Researcher: The target is auxin-binding protein T85 from Mesangiospermae, with the sequence: MSLVLLYASSEASPCSIKGLPLVRNISELPQDSYGRPGLSHITVAGSVSHGMKEVEVWLQTFSPGSRTPIHRHSGEEVFVVLKGSGTLYLASSSHEMHPGKPQEYLIFSNSTFVIPVNDVHQVWNTNEHEDLQMLAIISRPPVKVFIYNDWSMPHTAAKLKFPYFWDEQCLQEPVKDEL

The starting minibinder is: MTLEEYLAFVERQRAGDPRKAALFRLFARSLFEDYDRGDMARAELRNAMEHLAENFGIDTPEEMEYLREAVRSYR

A model of the two together, with the target as the first chain:
Amino acid sequence: MSLVLLYASSEASPCSIKGLPLVRNISELPQDSYGRPGLSHITVAGSVSHGMKEVEVWLQTFSPGSRTPIHRHSGEEVFVVLKGSGTLYLASSSHEMHPGKPQEYLIFSNSTFVIPVNDVHQVWNTNEHEDLQMLAIISRPPVKVFIYNDWSMPHTAAKLKFPYFWDEQCLQEPVKDEL
Amino acid sequence: MTLEEYLAFVERQRAGDPRKAALFRLFARSLFEDYDRGDMARAELRNAMEHLAENFGIDTPEEMEYLREAVRSYR
Repeated sequence: MSLVLLYASSEASPCSIKGLPLVRNISELPQDSYGRPGLSHITVAGSVSHGMKEVEVWLQTFSPGSRTPIHRHSGEEVFVVLKGSGTLYLASSSHEMHPGKPQEYLIFSNSTFVIPVNDVHQVWNTNEHEDLQMLAIISRPPVKVFIYNDWSMPHTAAKLKFPYFWDEQCLQEPVKDEL
Repeated sequence: MTLEEYLAFVERQRAGDPRKAALFRLFARSLFEDYDRGDMARAELRNAMEHLAENFGIDTPEEMEYLREAVRSYR
């Protein structure tokens, strides 16, 4: 009974990628930049795409000089750096009016780091010569991202960009056959 | 209007696009769960819900009024 309900629940996602086998080769999964130059994002396991209820897993690749927005989300996040190097910028969002000046951390191949709930952060491939590739594990799907223009923007002014990239497709009316 | 009544209203008003309505419900509940955990203040929840509604195009004046009532009346 409960196993069948779990499958039915995961298949009920309005934007699930149909027909994917349980065991998948990451190289064959959909890639998308979501309008961000230099970003490649693969949803390895997603709440909208695959019905994940507790975590999502992403593979993200940043070309030299590319970066995430300055942002926060309620999910704890773990990064594993698979290739390359770059810089993590991290500020606490707890009880302060705005993020403030972030601390900077060098990140490198085989390093790991954690983003606490709602801490404001940015990942930047500050390496001029090679891609930065990371596996991200993030809790509390679906991921809700609040985006800042800069580190001095008040938390109350940060805007929910929703869904974080792939969900814009799910917000559109289905494309009709034009033949 | 309670959260559940608001979400049911949205589903009725947007019955022509049930996939969008279901996805909206999913994200809305996720935001209220963040509030329940103490990770979001009520003013932040209202702002986030308004942004969500705008992103989904579920933002007629009547829909926004009910959204605000749902946030205001929530525990």

Modeller: Every structure and outcome here is a structural model's prediction, likely but unverified by measurement.

Researcher: The first trial is D34W, in the binder's second helix. How does it fare?

Modeller: It scores far below the starting design, which remains the running best. D34 hydrogen-bonds to target S74 and forms a salt bridge with target K144. Tryptophan lies against both, plus target H73 and F146, but makes neither bond. The added surface apparently cannot replace those polar interactions.

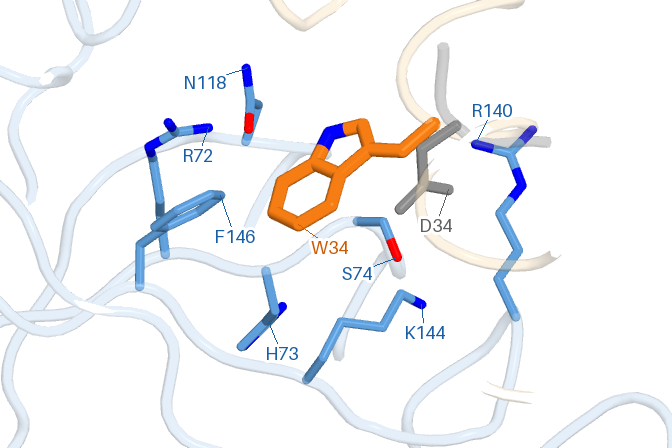
Binder D34W beside target H73, S74, K144 and F146, with the old side chain gray, the new one orange and target residues blue. Here and below, any dashes link polar atoms that lie close in one sampled model; the text counts only contacts that most of the models share.

Researcher: What about K20R, earlier in that helix?

Modeller: Predicted binding is about the same, so lysine stays. K20 has no lasting target contact, whereas arginine hydrogen-bonds to the backbone of target L171. Meanwhile, binder F27 loses touch with target V48.

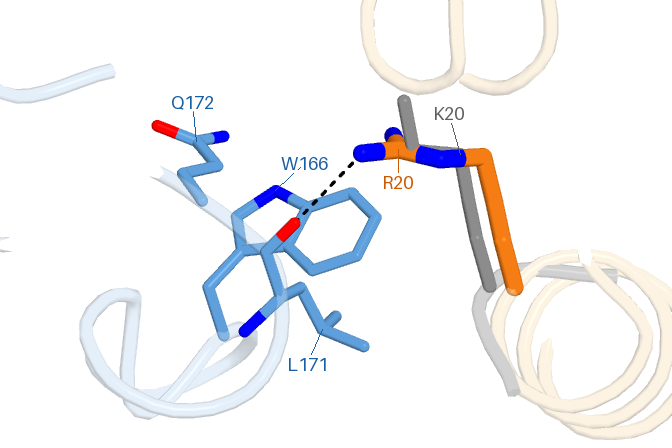
Binder K20R near target W166, L171 and Q172.

Researcher: Suppose F27H and R37W in the second helix join D39Q in the following loop and H51E in the third helix.

Modeller: That combination underperforms badly in silico and is dropped. F27 sits against the target's nonpolar V48, P142, F162 and P163, while the more polar histidine meets only P142 and F165. W37 gives up contact with target R140, Q39 loses a salt bridge to it, and position 51 shifts from target K159 to L160. No single replacement can be blamed.

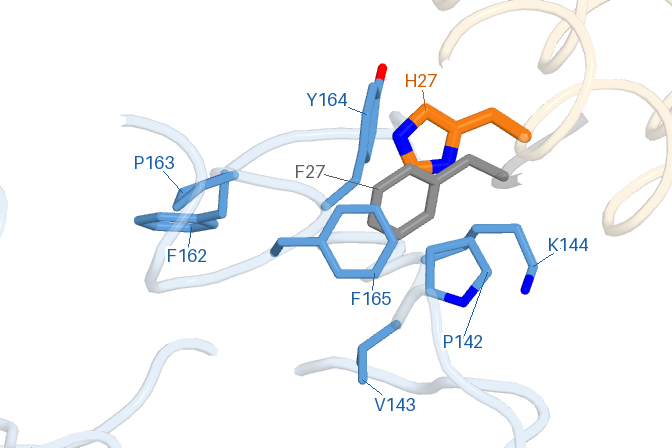
Binder F27H among target P142, F162, P163 and F165.

Researcher: And R37G with E44R, in the third helix?

Modeller: The pair is expected to hurt greatly, and neither is kept. Glycine loses the contact with target R140 and may loosen the helix. R44 touches target H155 and T156, but the charge reversal removes the salt bridge from E44 to target R72. Either change could be responsible.

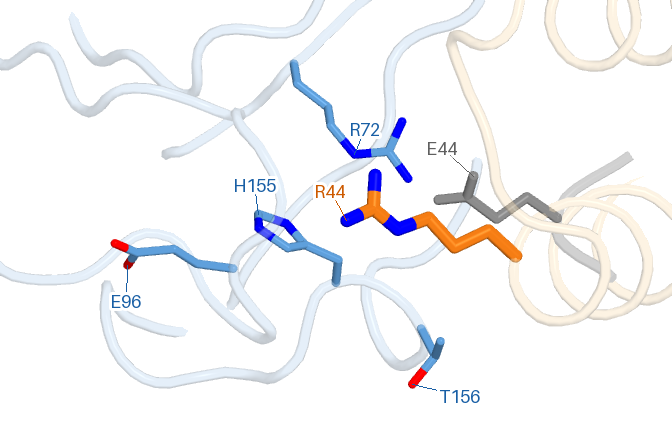
Binder E44R near target R72, H155 and T156.

Researcher: What does F27Y do alone?

Modeller: It scores level with the running best, so F27 remains. Tyrosine still rests on target P142 and F162, exchanging target V48 and P163 for K144. The site seems to tolerate the added hydroxyl without rewarding it.

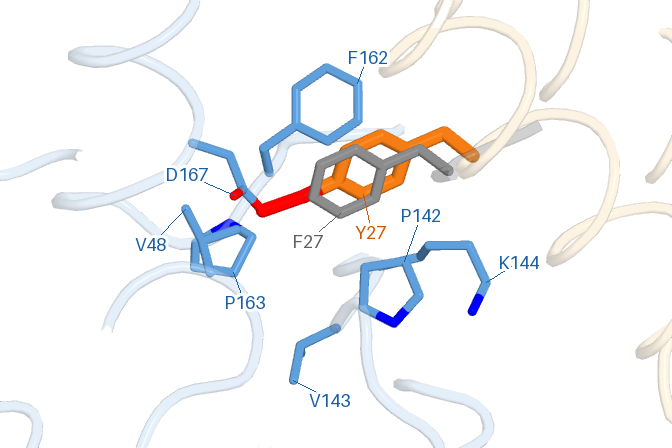
Binder F27Y with target V48, P142, K144, F162 and P163.

Researcher: How about D34S together with D39L?

Modeller: That design is far less likely to bind, by the model, and is set aside. Serine only grazes target K144 and lacks the hydrogen bond to target S74. Leucine leans on S74 but gives up the bonds from D39 to target N118 and R140. Both acids go at once, so this trial cannot separate their importance.

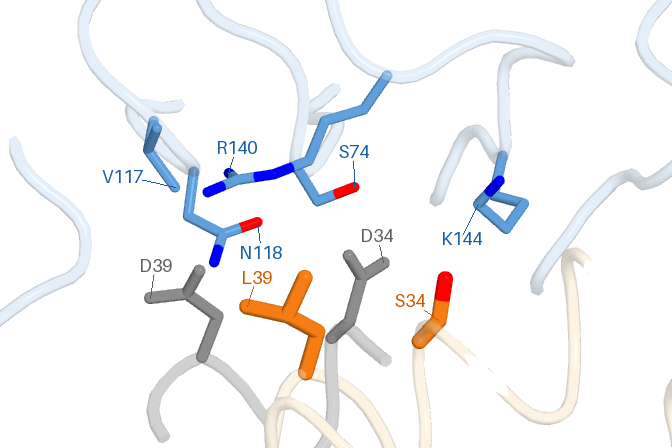
Binder D34S and D39L near target S74, N118, R140 and K144.

Researcher: What if L31F and R37D in the second helix come with N55F and F56I in the third?

Modeller: They are predicted to bind much worse, and all are discarded. F31 adds target L160 to its contact with K144, and D37 forms a salt bridge with target R140. However, F55 trades a hydrogen bond to the target's L160 backbone for contact with F162 and P163, and I56 no longer reaches target L171. Those losses may outweigh the gains, though none is isolated.

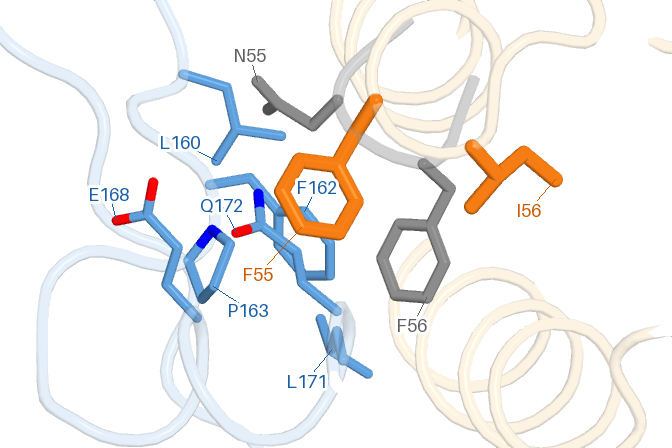
Binder N55F and F56I beside target L160, F162, P163 and L171.

Researcher: And R37K by itself?

Modeller: It makes no appreciable difference in silico, so R37 stays. Like arginine, lysine lies against target R140, keeping positive charges close together. Binder D34 gains a salt bridge to R140, without evident benefit.

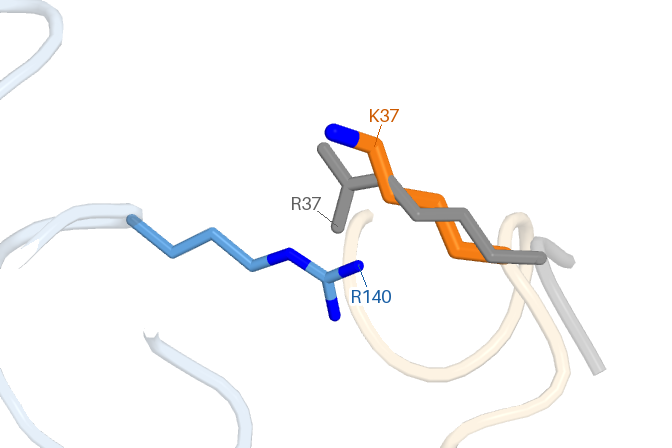
Binder R37K beside target R140.

Researcher: What happens when F27Y is paired with N55Q?

Modeller: The pair scores about the same as the running best and is not adopted. Tyrosine retains target P142, F162 and P163. The longer glutamine hydrogen-bonds to the target backbone at F162 instead of L160, plausibly an even exchange.

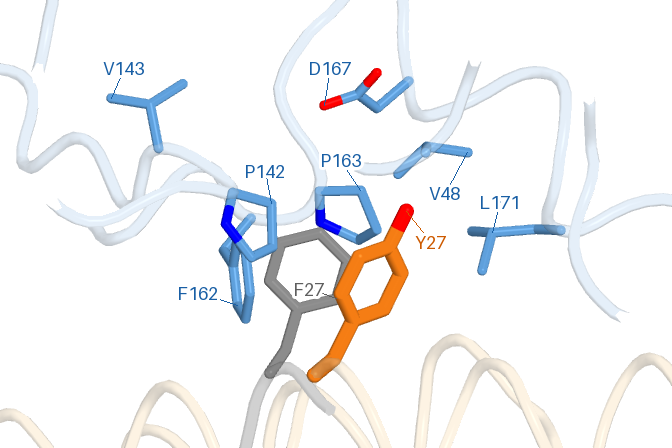
Binder F27Y near target V48, P142, F162 and P163.

Researcher: How does H51E do on its own?

Modeller: Expected binding is essentially unchanged, so histidine remains. H51 simply touches target K159, while glutamate adds a salt bridge to it and a hydrogen bond to the target's L160 backbone. These favorable-looking contacts don't explain the flat result. It does suggest that H51E alone did not cause the third trial's drop.

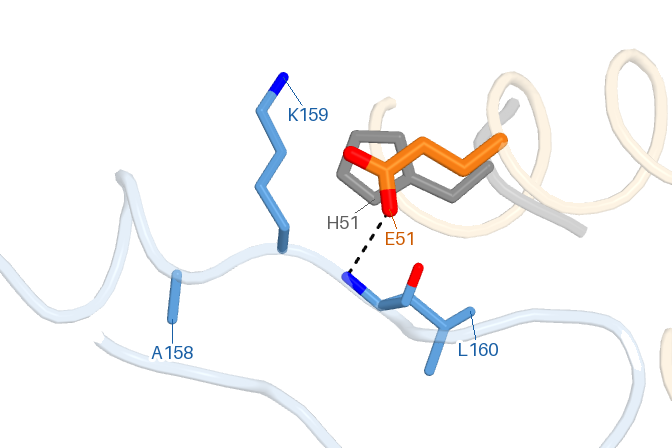
Binder H51E with target A158, K159 and L160.

Researcher: And R37E with H51F?

Modeller: Together they underperform in silico, leaving the starting design as the running best. E37 touches target R140 without forming a salt bridge. F51 leaves target K159 for L160, K161 and F162. A purely nonpolar ring may suit this strand's exposed backbone poorly, but R37E could equally be the cause.

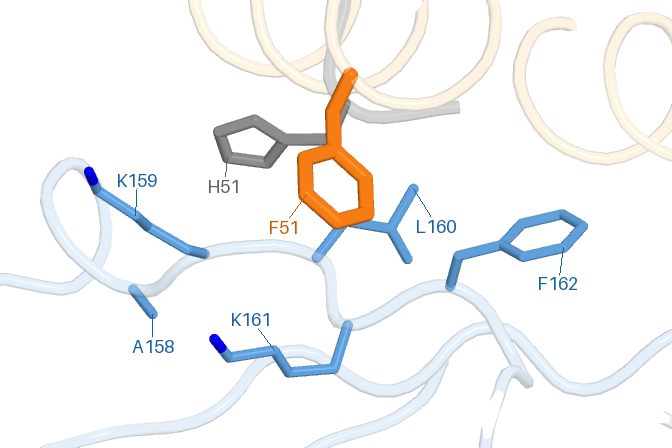
Binder H51F along target K159, L160, K161 and F162.

Researcher: What about L26W, in the second helix?

Modeller: It outperforms the starting design in silico and becomes the running best. Leucine touches only target P142, whereas tryptophan also reaches target S47 and V48, so its broad ring probably helps by spanning separate loops. Elsewhere, binder N47 gains a hydrogen bond to the backbone of target T156, and binder F27 loses V48.

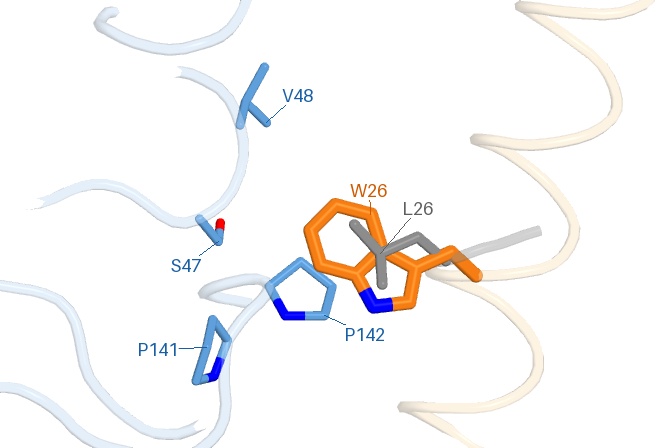
Binder L26W among target S47, V48, P141 and P142.

Researcher: From that design, what does W26I do?

Modeller: It is predicted to bind worse, so W26 is kept. Isoleucine, like the original leucine, reaches only target P142. Although binder N55 gains a hydrogen bond to the backbone of target L160, the result supports the idea that position 26 benefits from a larger side chain.

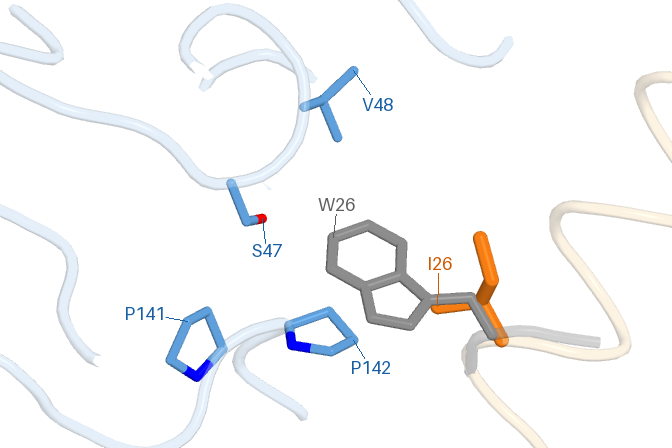
Binder W26I among target S47, V48, P141 and P142.

Researcher: How do L31I, D34A, R37K and F56P fare together?

Modeller: They score far below the running best and are dropped. The model cannot place this binder reliably, so its new contacts are unknown. Previously, L31 touched target K144, R37 target R140, and F56 target F162. Alanine cannot reproduce the bonds from D34 to target S74 and K144, and proline may disrupt the third helix, but these are only possible causes.

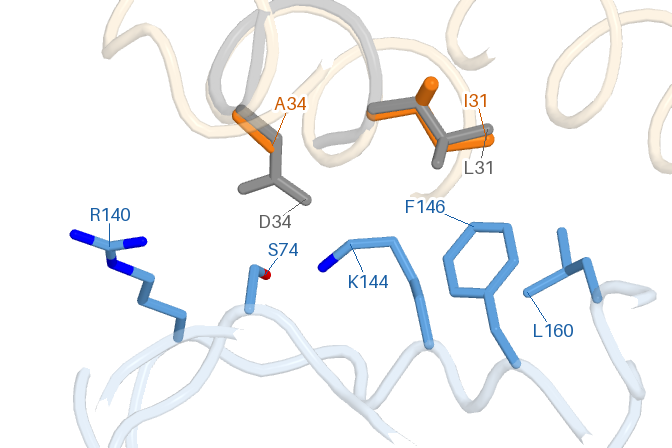
Binder L31I and D34A, with the variant laid onto the earlier design's pose, near target S74, K144, F146 and L160.

Researcher: What about D39L with H51D?

Modeller: This pair is expected to help and joins W26 in the new running best. L39 keeps contact with target V117 while giving up bonds to target N118 and R140. D51 preserves the hydrogen bond that histidine makes to the target's L160 backbone in the W26 design, and adds a salt bridge to target K159. Binder E33 now pairs with R140, perhaps standing in for D39. Neither replacement earns sole credit, but D34S now looks the likelier problem in the earlier D39L trial.

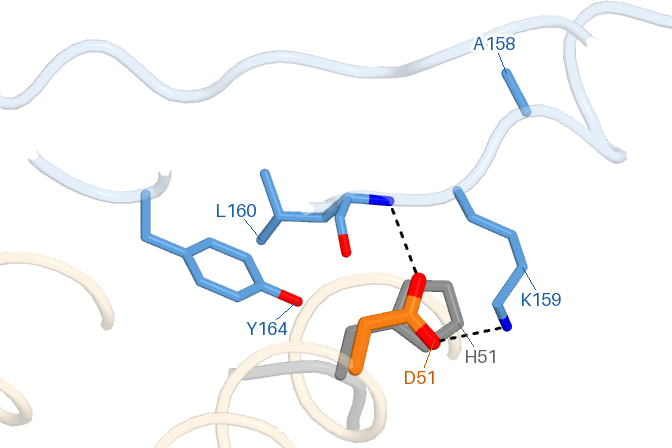
Binder H51D near target A158, K159, L160 and Y164.

Researcher: Suppose the loop replacements D17Q and M40L come with F27V and N55Q.

Modeller: That design is more likely to bind, by the model, and all four are carried forward. D17 only brushed target L171, while Q17 rests against target E173. L40 settles on target F146, which methionine scarcely reached. V27 keeps target P142 and K144 and swaps Y164 and F165 for F162. Position 55 moves from touching target Y164 to hydrogen-bonding with the backbone of L160 and F162. The backbones of binder R19 and K20 also bond to E173. The gain may reflect a better fit across the whole face.

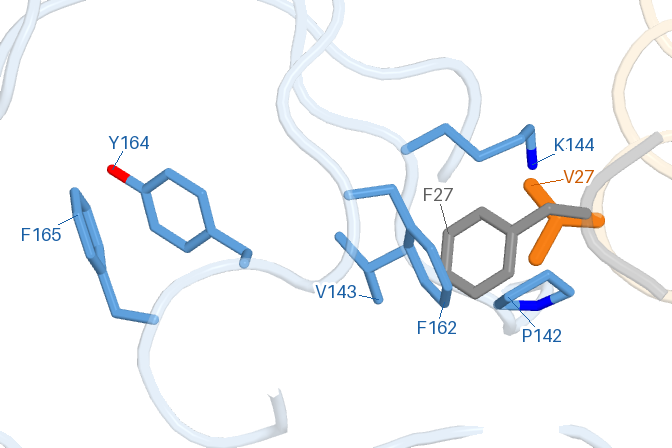
Binder F27V among target P142, K144, F162, Y164 and F165.

Researcher: And E33G in the second helix, with L52F in the third?

Modeller: They score below the running best, which stands. Glycine removes the salt bridge to target R140 and may weaken the helix. F52 meets the same target residues as leucine, L160 and F162, while binder Q55 and F56 lose their contacts with F162. The larger ring might crowd its neighbors, though the two effects cannot be separated.

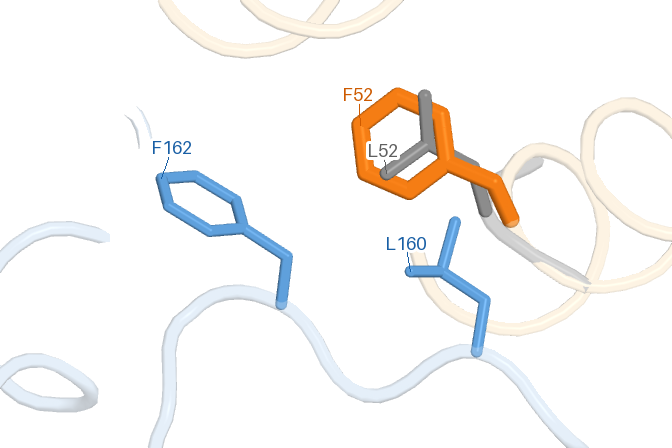
Binder L52F against target L160 and F162.

Researcher: Which design is best overall?

Modeller: The one carrying D17Q, L26W, F27V, D39L, M40L, H51D and N55Q. It is predicted to bind far better than the start, with a confidently modelled interface. Its sequence is: MTLEEYLAFVERQRAGQPRKAALFRWVARSLFEDYDRGLLARAELRNAMEDLAEQFGIDTPEEMEYLREAVRSYR

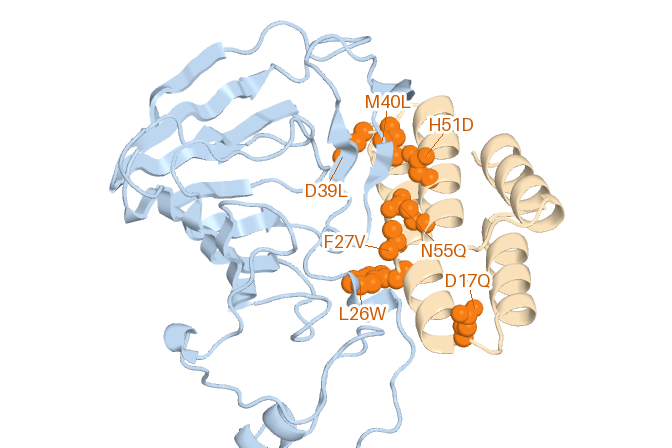
The final complex, with the target pale blue, the binder pale orange and side chains that differ from the start as orange spheres.

Researcher: What does this target want from a binder?

Modeller: The clearest predictions, from single replacements, favor a large aromatic at binder position 26, reaching from target P142 to S47, and aspartate over tryptophan at 34, bonding to target S74 and K144. Every design lacking D34 scores far lower.

With less certainty, they favor nonpolar side chains at binder 27, 39, 40 and 52, against target P142, V117, F146, L160 and F162, and position 27 need not be aromatic. Around these, acids at binder 33, 44 and 51 meet target R140, R72 and K159 respectively. An amide at binder 55 bonds to the target backbone, and binder F56 covers target F162 and L171.

The predictions disfavor shrinking W26 and, from combined replacements only, reversing the charge at 44 or putting glycine or proline in the helices. No design with an acid at binder 37 improves, despite the nearby target R140, so a promising charge pair alone does not ensure better predicted binding.